# A nanobody against a DUF465 domain-containing protein

The target was a DUF465 domain-containing protein from Candidatus Schekmanbacteria.

Target sequence: MEDIESLIKTLKSQNEEYRNLEKSHKEYEEQLRELDKIRYPSPEETIEINRIKKLKLQGKDRMESILNEFKRKLETSRA

Starting nanobody (both chains numbered sequentially, without an antibody scheme): QVQLVETGGGLVQAGGSLRLSCAASGSISSIKAMGWFRQAPGKEREFVATINLIDGYTYYADSVKGRFTISRDNGKNMVYLQMHSLKPEDTAIYYCAAGKLFIREARRRPDYWGQGTQVTVSS

The predicted pose of the binder on its target:
């Protein structure tokens, strides 16, 4: 009986990579909000928007992978 | 509030090199991009280079590509502009700039500006 919020809190206390990925994810969201204010973005702005979206997605995928591995380790130690 | 302090300006011969530094202090948690603009006498301030502080990605004005390099010191909130193959037309006051994000173009302007440092390139 482990809710996801409790697991994430524990994982963040133990895993620097996860904390850094979460921080970067929030920072990229902030940058995308600034870029979203641009009605007709330039080619360079469009490249940056797409680059940041890709990095956000990659970071989120890595965070999910770390969380799933953490869950497996907890299940093994209880077995 | 954020304070930006530039150093490293001076007089240099054409073809020479110079390195500018910018230190950021104050409420720096809101800064996610830093960069350089320059202003020659009688001209409008123009973009030179920017670096995204989240990941180190860089953008340059076409006029400086291949000659200038922007870099950062992650632990110190410092950015640098390494200038090579300097030309008389590079003569300007160079301003450090900072904000959440800015790339070339006026629509997303930096939130903070330094006082500027003079670079003079003699022929």
């Amino acid at each position: 009986m482990e809710d996801i919020e409790s697991l994430i809190k524990t994982l963040k206390s133990q895993n620097e990579e996860y904390r850094n990925l979460e921080k970067s994810h929030k920072e990229y969201e902030e940058q995308l909000r600034e870029l979203d204010k641009i009605r007709y973005p330039s080619p360079e702005e469009t490249i940056e928007i797409n680059r940041i979206k890709k990095l956000k997605l990659q970071g989120k995928d890595r965070m999910e992978s770390i969380l799933n591995e953490f869950k497996r380790k907890l299940e093994t130690s209880r077995a | 509030q954020v304070q930006l302090v530039e150093t490293g300006g001076g007089l240099v011969q054409a073809g020479g090199s110079l390195r500018l530094s910018c230190a950021a202090s104050g409420s720096i948690s809101s800064i996610k991009a830093m960069g350089w603009f320059r202003q020659a006498p009688g001209k409008e301030r123009e973009f030179v280079a920017t670096i995204n502080l989240i990941d180190g990605y860089t953008y340059y004005a076409d006029s400086v590509k291949g000659r200038f390099t922007i870099s950062r010191d992650n632990g110190k909130n410092m950015v640098y502009l390494q200038m090579h193959s300097l030309k008389p037309e590079d003569t300007a006051i160079y301003y450090c700039a900072a904000g959440k994000l800015f790339i070339r173009e006026a629509r997303r302007r930096p939130d903070y500006w330094g006082q500027g440092t003079q670079v003079t390139v003699s022929s």

All structures and effects on binding described here came from computation, and none was measured.

## CDR2 and its surroundings

In the first trial, the nanobody mutations D55V and Y59F were predicted to weaken binding sharply. D55 had formed a salt bridge with target R51 and a hydrogen bond with target Y28, while Y59 had hydrogen-bonded to target E48. Both replacements removed the polar groups that such bonds need, and the variant could not be placed reliably on the target.

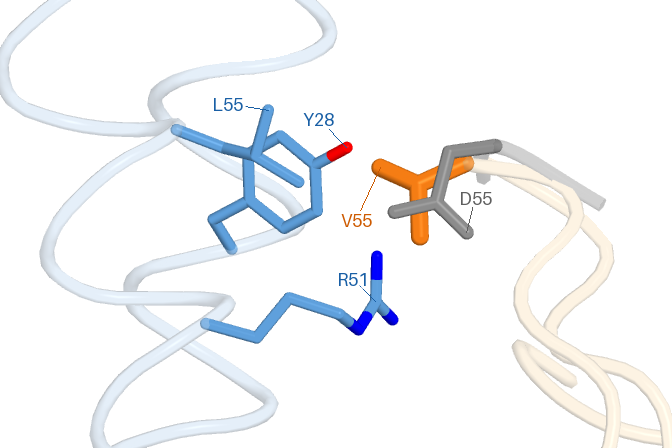
D55V overlaid on the earlier pose near target Y28, R51 and L55, with the old side chain gray, the new one orange and target residues blue. Each close-up shows one of several predicted models, with close polar atoms joined by dashes; the discussion ignores those that don't recur across predictions.

Trial 2 combined N52Q, D55Q and Y57H, and predicted binding again fell steeply. N52 had hydrogen-bonded to target Q31 and E48, and Y57 had rested against target R51. The mutations lengthened the amide at 52, neutralized 55 and shrank the ring at 57, but with no dependable pose their effects could not be separated.

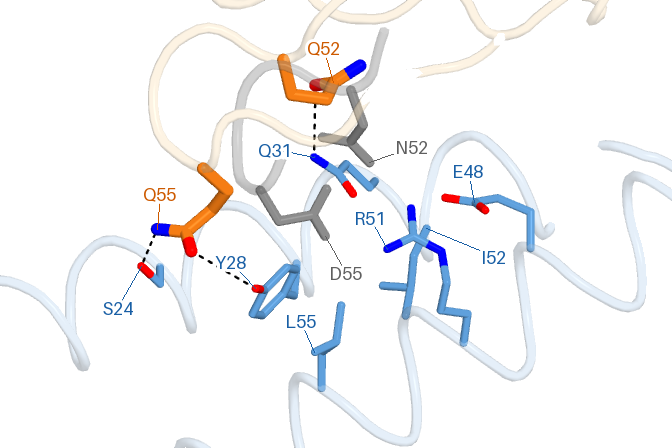
D55Q and N52Q near target Y28, Q31, E48 and R51.

Y57Q alone, in trial 3, was predicted to weaken binding greatly. The tyrosine had offered target R51 a broad surface to lie against, which a flexible, polar glutamine probably could not supply. The binding mode became uncertain.

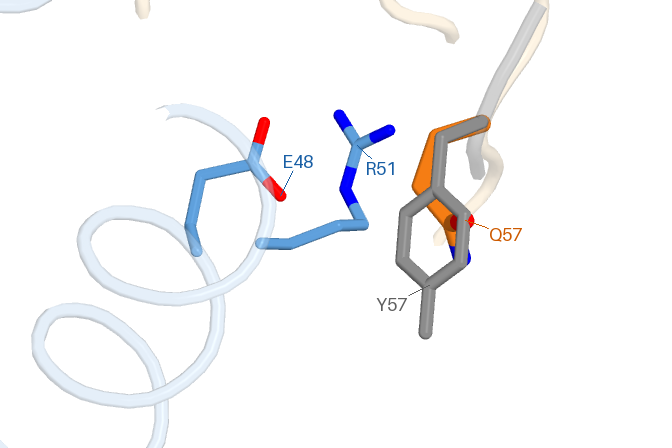
Y57Q beside target E48 and R51.

Trial 4 brought K32P, N52G and E105R, with a large predicted weakening. K32 in CDR1 had leaned on target E27, whereas E105 in CDR3 had no consistent partner. No trustworthy complex emerged, perhaps because glycine gave up the hydrogen bonds of N52 or because proline constrained CDR1.

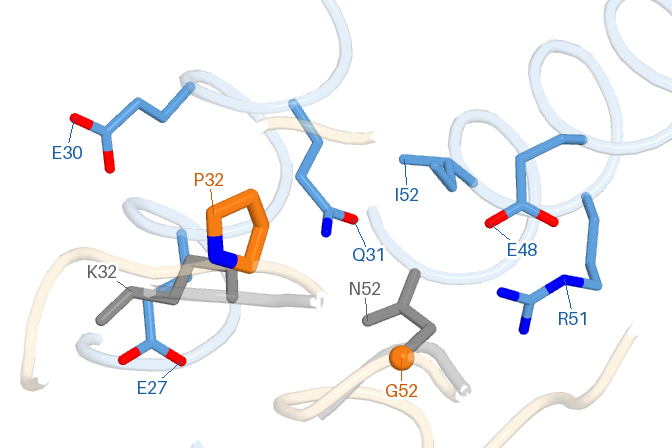
K32P and N52G overlaid on the earlier pose near target E27, Q31 and E48.

## CDR3 and CDR1 along the first contacted helix

L101R with R107L, in trial 5, was predicted to weaken binding severely and left the pose unresolved. L101 had nestled against target Q31 and L35, and R107 had hydrogen-bonded to the backbone of target Y40. Placing a charge against L35 may have been costly, even on this acidic surface.

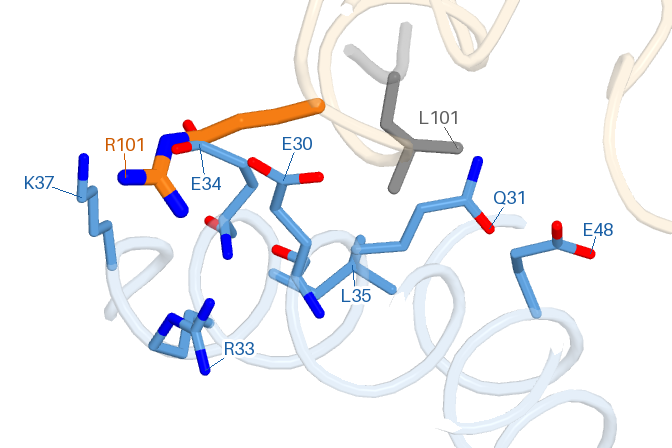
L101R overlaid on the earlier pose near target Q31, E34 and L35.

In trial 6, Y57I, K100N and R104K left predicted binding about the same and were not kept. I57 still touched target R51, suggesting that a nonpolar side chain could serve without a ring, and K104 preserved the salt bridge to target E44. N100 kept the backbone hydrogen bond to target Q31 but lost the salt bridge to E30, which nanobody K32 took over. N52 also lost its hydrogen bonds, so gains and losses may have cancelled.

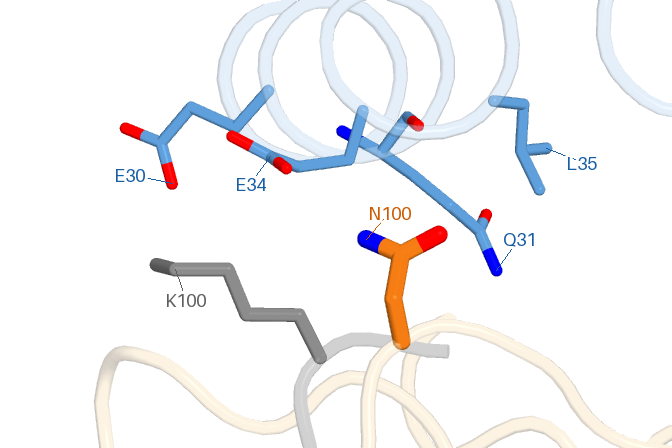
K100N near target E30, Q31 and E34.

Trial 7 tested K32Y, which was predicted to strengthen binding. Where the lysine had met only target E27, the tyrosine lay along E27, E30 and Q31 and hydrogen-bonded to E30. Its ring probably suited the methylene stretches of these side chains while leaving a hydroxyl to answer the charge. Nanobody K100 packed less against E30 but held its salt bridge, and this variant became the best design so far.

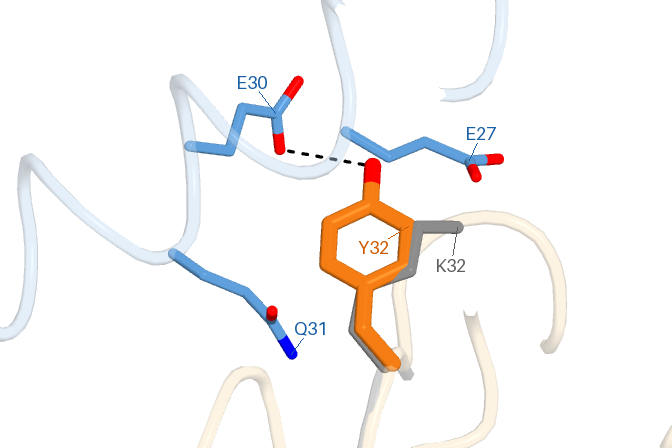
K32Y against target E27, E30 and Q31.

## Both helices and the loop between them

With N52S, I54L and E105V in trial 8, binding was predicted to weaken greatly. L54 retained the isoleucine's contacts with target E27, Y28 and Q31, and position 105 stayed peripheral. S52, however, lost the hydrogen bonds to target Q31 and E48 and only grazed R51. Nanobody D55 also lost its bond to target Y28, and Y59 its hold on E48, suggesting that the polar network of CDR2 had loosened.

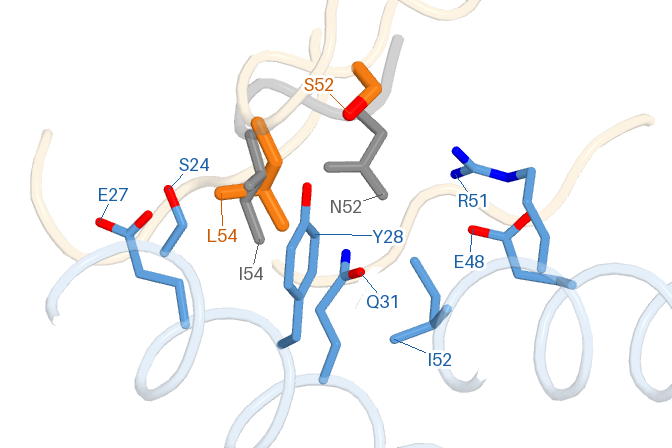
I54L and N52S near target Y28, Q31, E48 and R51.

A large predicted weakening followed Y32R and A106L in trial 9, with no reliable pose. Arginine might seem suited to target E27 and E30, but it surrendered the ring that had just proved useful. A106 had only brushed target E45, and a leucine may have crowded that spot.

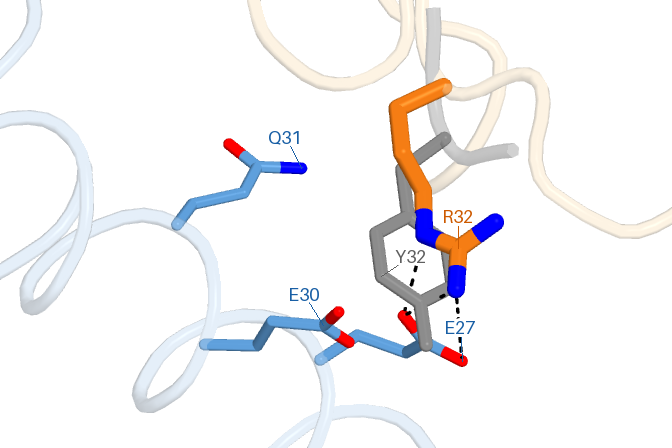
Y32R near target E27, E30 and Q31.

Trial 10 joined Y57H, K100R and R107I and was predicted to weaken binding drastically. The mutations altered the ring beside target R51, enlarged the salt-bridge partner of E30 and removed the arginine near Y40. Although position 100 stayed positive, the variant found no convincing position, and the cause remained unclear.

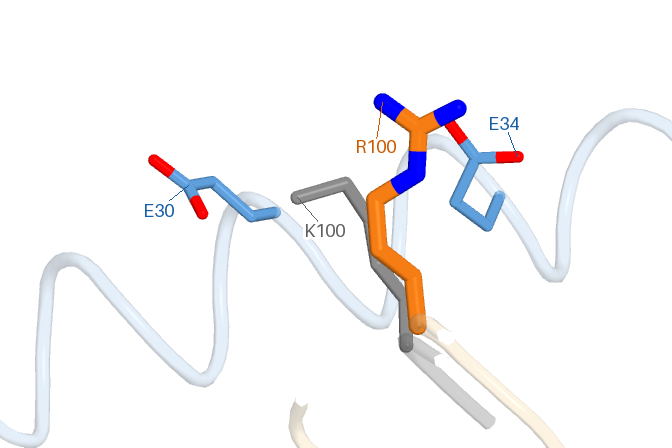
K100R beside target E30 and E34.

I54F and R108L, in trial 11, were predicted to weaken binding, though less drastically. F54 reached target S24 but lost Q31. R108 had formed a salt bridge with target E34 and touched K37 and I38, whereas L108 made no lasting contact. The nanobody shifted, N52 and D55 lost hydrogen bonds, and its R104 came close to the like-charged target R51. Either the larger ring or the missing salt bridge could have started that movement.

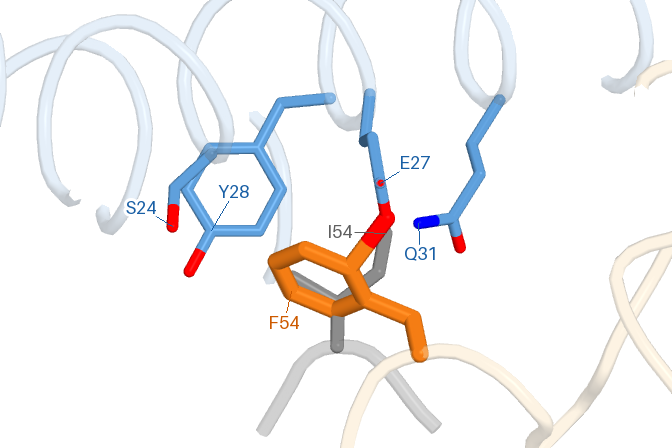
I54F near target S24, E27, Y28 and Q31.

## Around target Y28, Q31 and R51

D55I, alone in trial 12, was predicted to weaken binding heavily, and the pose became uncertain. Isoleucine could neither pair with target R51 nor hydrogen-bond to Y28. This isolated mutation pointed to the carboxylate's importance, consistent with the earlier valine and glutamine variants.

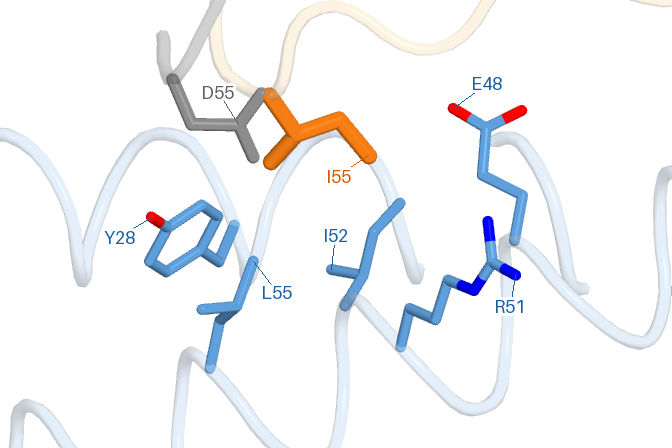
D55I near target Y28, R51 and L55.

Trial 13 made N52R, D55E and L101V, for another steep predicted loss and no settled binding mode. Glutamate kept the charge facing target R51 but changed its reach, arginine added bulk between target Q31 and E48, and valine offered L35 less surface. Retaining an acid at 55 was not enough in this company.

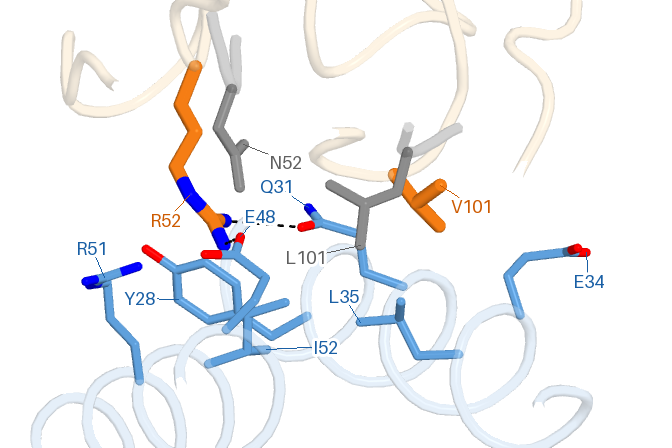
N52R and L101V near target Q31, L35 and E48.

Binding was also predicted to weaken sharply with I54P and L101P in trial 14. The original side chains had covered target E27, Y28, Q31 and L35. Prolines would reduce that cover and restrict the backbone of both loops, which may explain why the complex could not be modelled reliably.

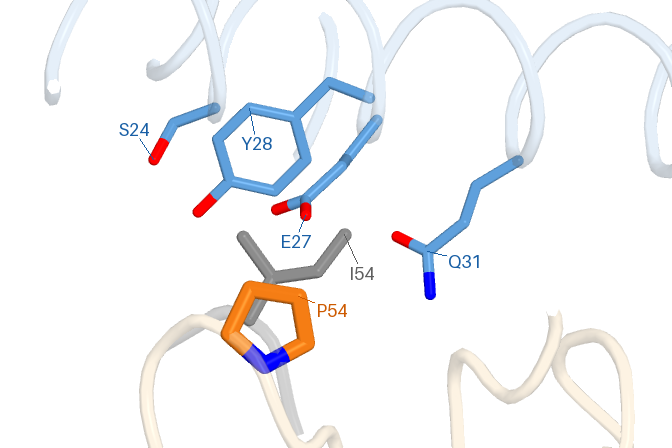
I54P overlaid on the earlier pose near target E27, Y28 and Q31.

N52D and I103N, in trial 15, were predicted to weaken binding greatly. Aspartate put a negative charge where N52 had bonded to target E48, and asparagine replaced a nonpolar side chain lying against target E44 and E45. Repulsion and lost packing were both plausible, but there was no firm pose to check.

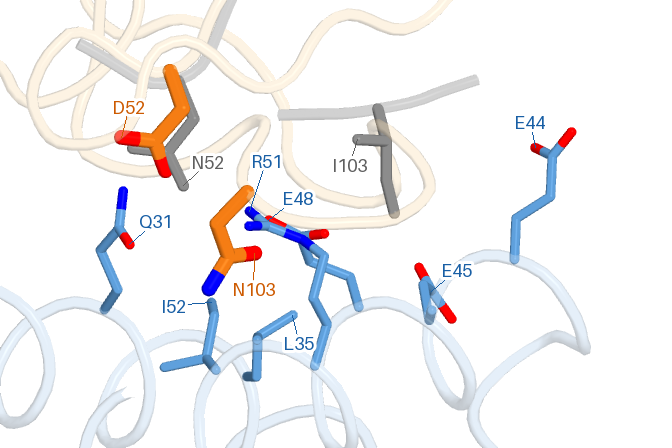
N52D and I103N overlaid on the earlier pose near target Q31, E44, E45 and E48.

## Target E44 to E48 and the CDR3 loop

Trial 16 introduced Y59W and A106S, which were predicted to strengthen binding. Tryptophan kept a hydrogen bond to target E48 and spread onto E44 and I47, as might be expected of a larger ring that still carries a donor. S106 sat more closely against target E45 than alanine had, and nanobody I54 gained contact with target S24. Either mutation may have contributed, and both joined Y32 in the best design so far.

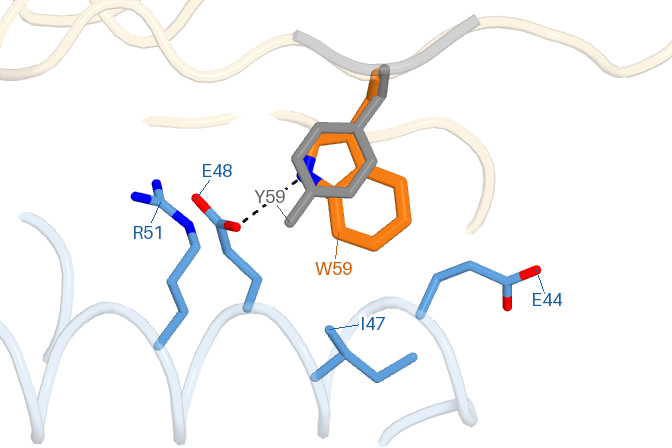
Y59W against target E44, I47 and E48.

R109L, in trial 17, made no real difference to predicted binding and was not kept. Neither side chain engaged the target consistently, though nanobody I103 picked up contact with target E48.

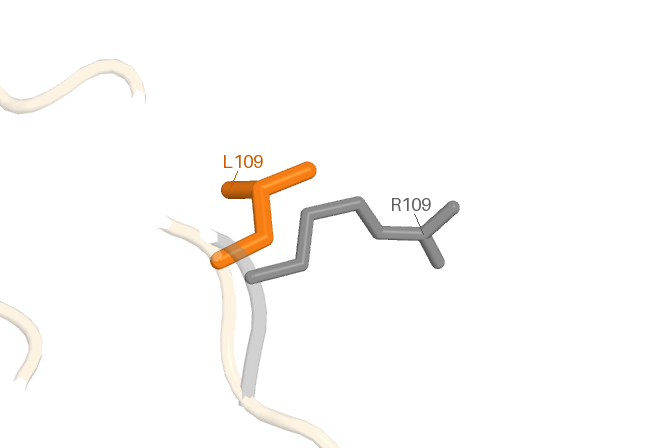
R109L, with no target residue close enough to be drawn.

In trial 18, I103K, E105D and R107F were predicted to weaken binding severely, leaving the pose in doubt. I103 had lain against target E44 and E45, E105 had sat near the like-charged E44, and R107 now made a backbone hydrogen bond with E45. Lysine's favorable charge did not rescue the combination, perhaps because 103 needed nonpolar packing or the phenylalanine disturbed the loop.

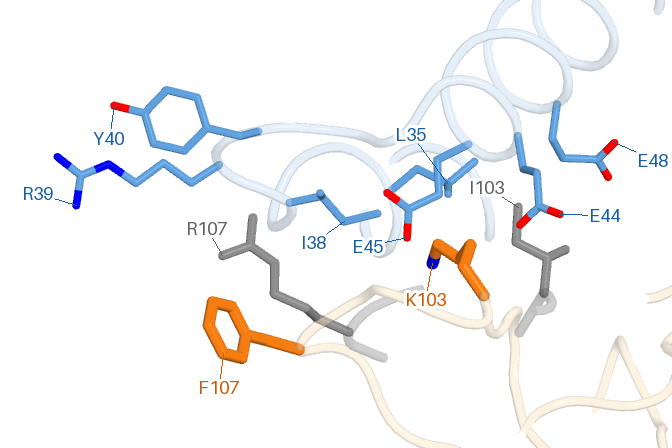
R107F and I103K near target I38, Y40, E44 and E45.

Trial 19 combined L101I, R107S and R109L and was predicted to strengthen binding, so all were kept. I101 stayed against target Q31 and L35 and added E34, while S107 preserved the backbone hydrogen bond with E45, suggesting that arginine's length was dispensable. L109 remained out of contact. Nanobody I103 gained target E48, while I54 lost target S24 and R104 packed less against E44. R109L had been neutral alone, making the other mutations the likelier contributors.

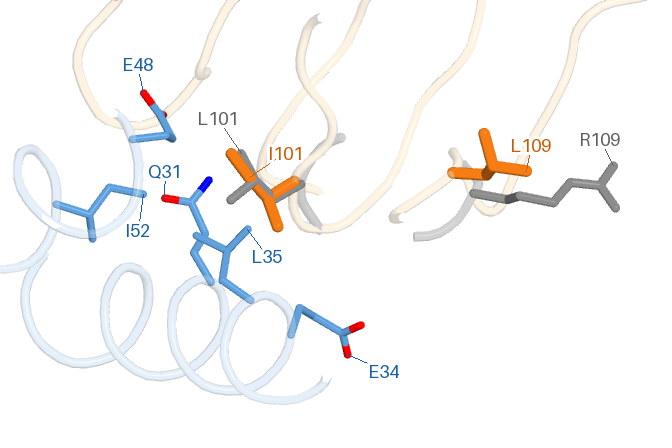
L101I and R109L, shown with target Q31, E34 and L35.

## What this target wants from a binder

The best design overall carried K32Y, Y59W, L101I, A106S, R107S and R109L. It had a confidently modelled interface and was predicted to bind far more strongly than the starting nanobody.

Final sequence: QVQLVETGGGLVQAGGSLRLSCAASGSISSIYAMGWFRQAPGKEREFVATINLIDGYTWYADSVKGRFTISRDNGKNMVYLQMHSLKPEDTAIYYCAAGKIFIRESSRLPDYWGQGTQVTVSS

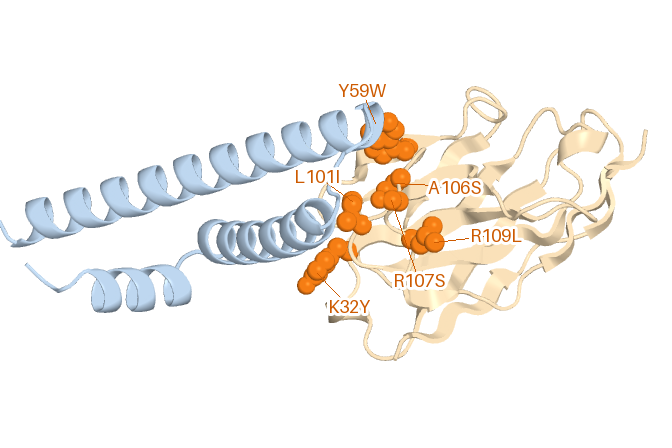
The final complex, with the target pale blue, the nanobody pale orange and side chains that differ from the start as orange spheres.

The predictions favored rings that cover the target's long acidic side chains while donating a hydrogen bond: nanobody Y32 at target E30 and W59 at target E48. In CDR2 they favored aspartate at 55 for target Y28 and R51, and tyrosine at 57 against R51, though isoleucine was tolerated in one combination. Asparagine at 52, bonded to target Q31, also appeared worth keeping, although it was never mutated alone.

Medium-sized aliphatic side chains suited nanobody 54, 101 and 103, covering the target around Y28, L35 and E45, respectively. Positive side chains at 100, 104 and 108 paired with target E30, E44 and E34, and serines at 106 and 107 fitted beside E45.

The clearest things to avoid were a hydrophobic replacement for D55 and glutamine at 57. Evidence from combined mutations also argued against prolines in the contact loops and against charged or polar residues at 101 and 103. Acidic as this surface was, the predictions favored close packing with well-placed polar groups over simply adding positive charge.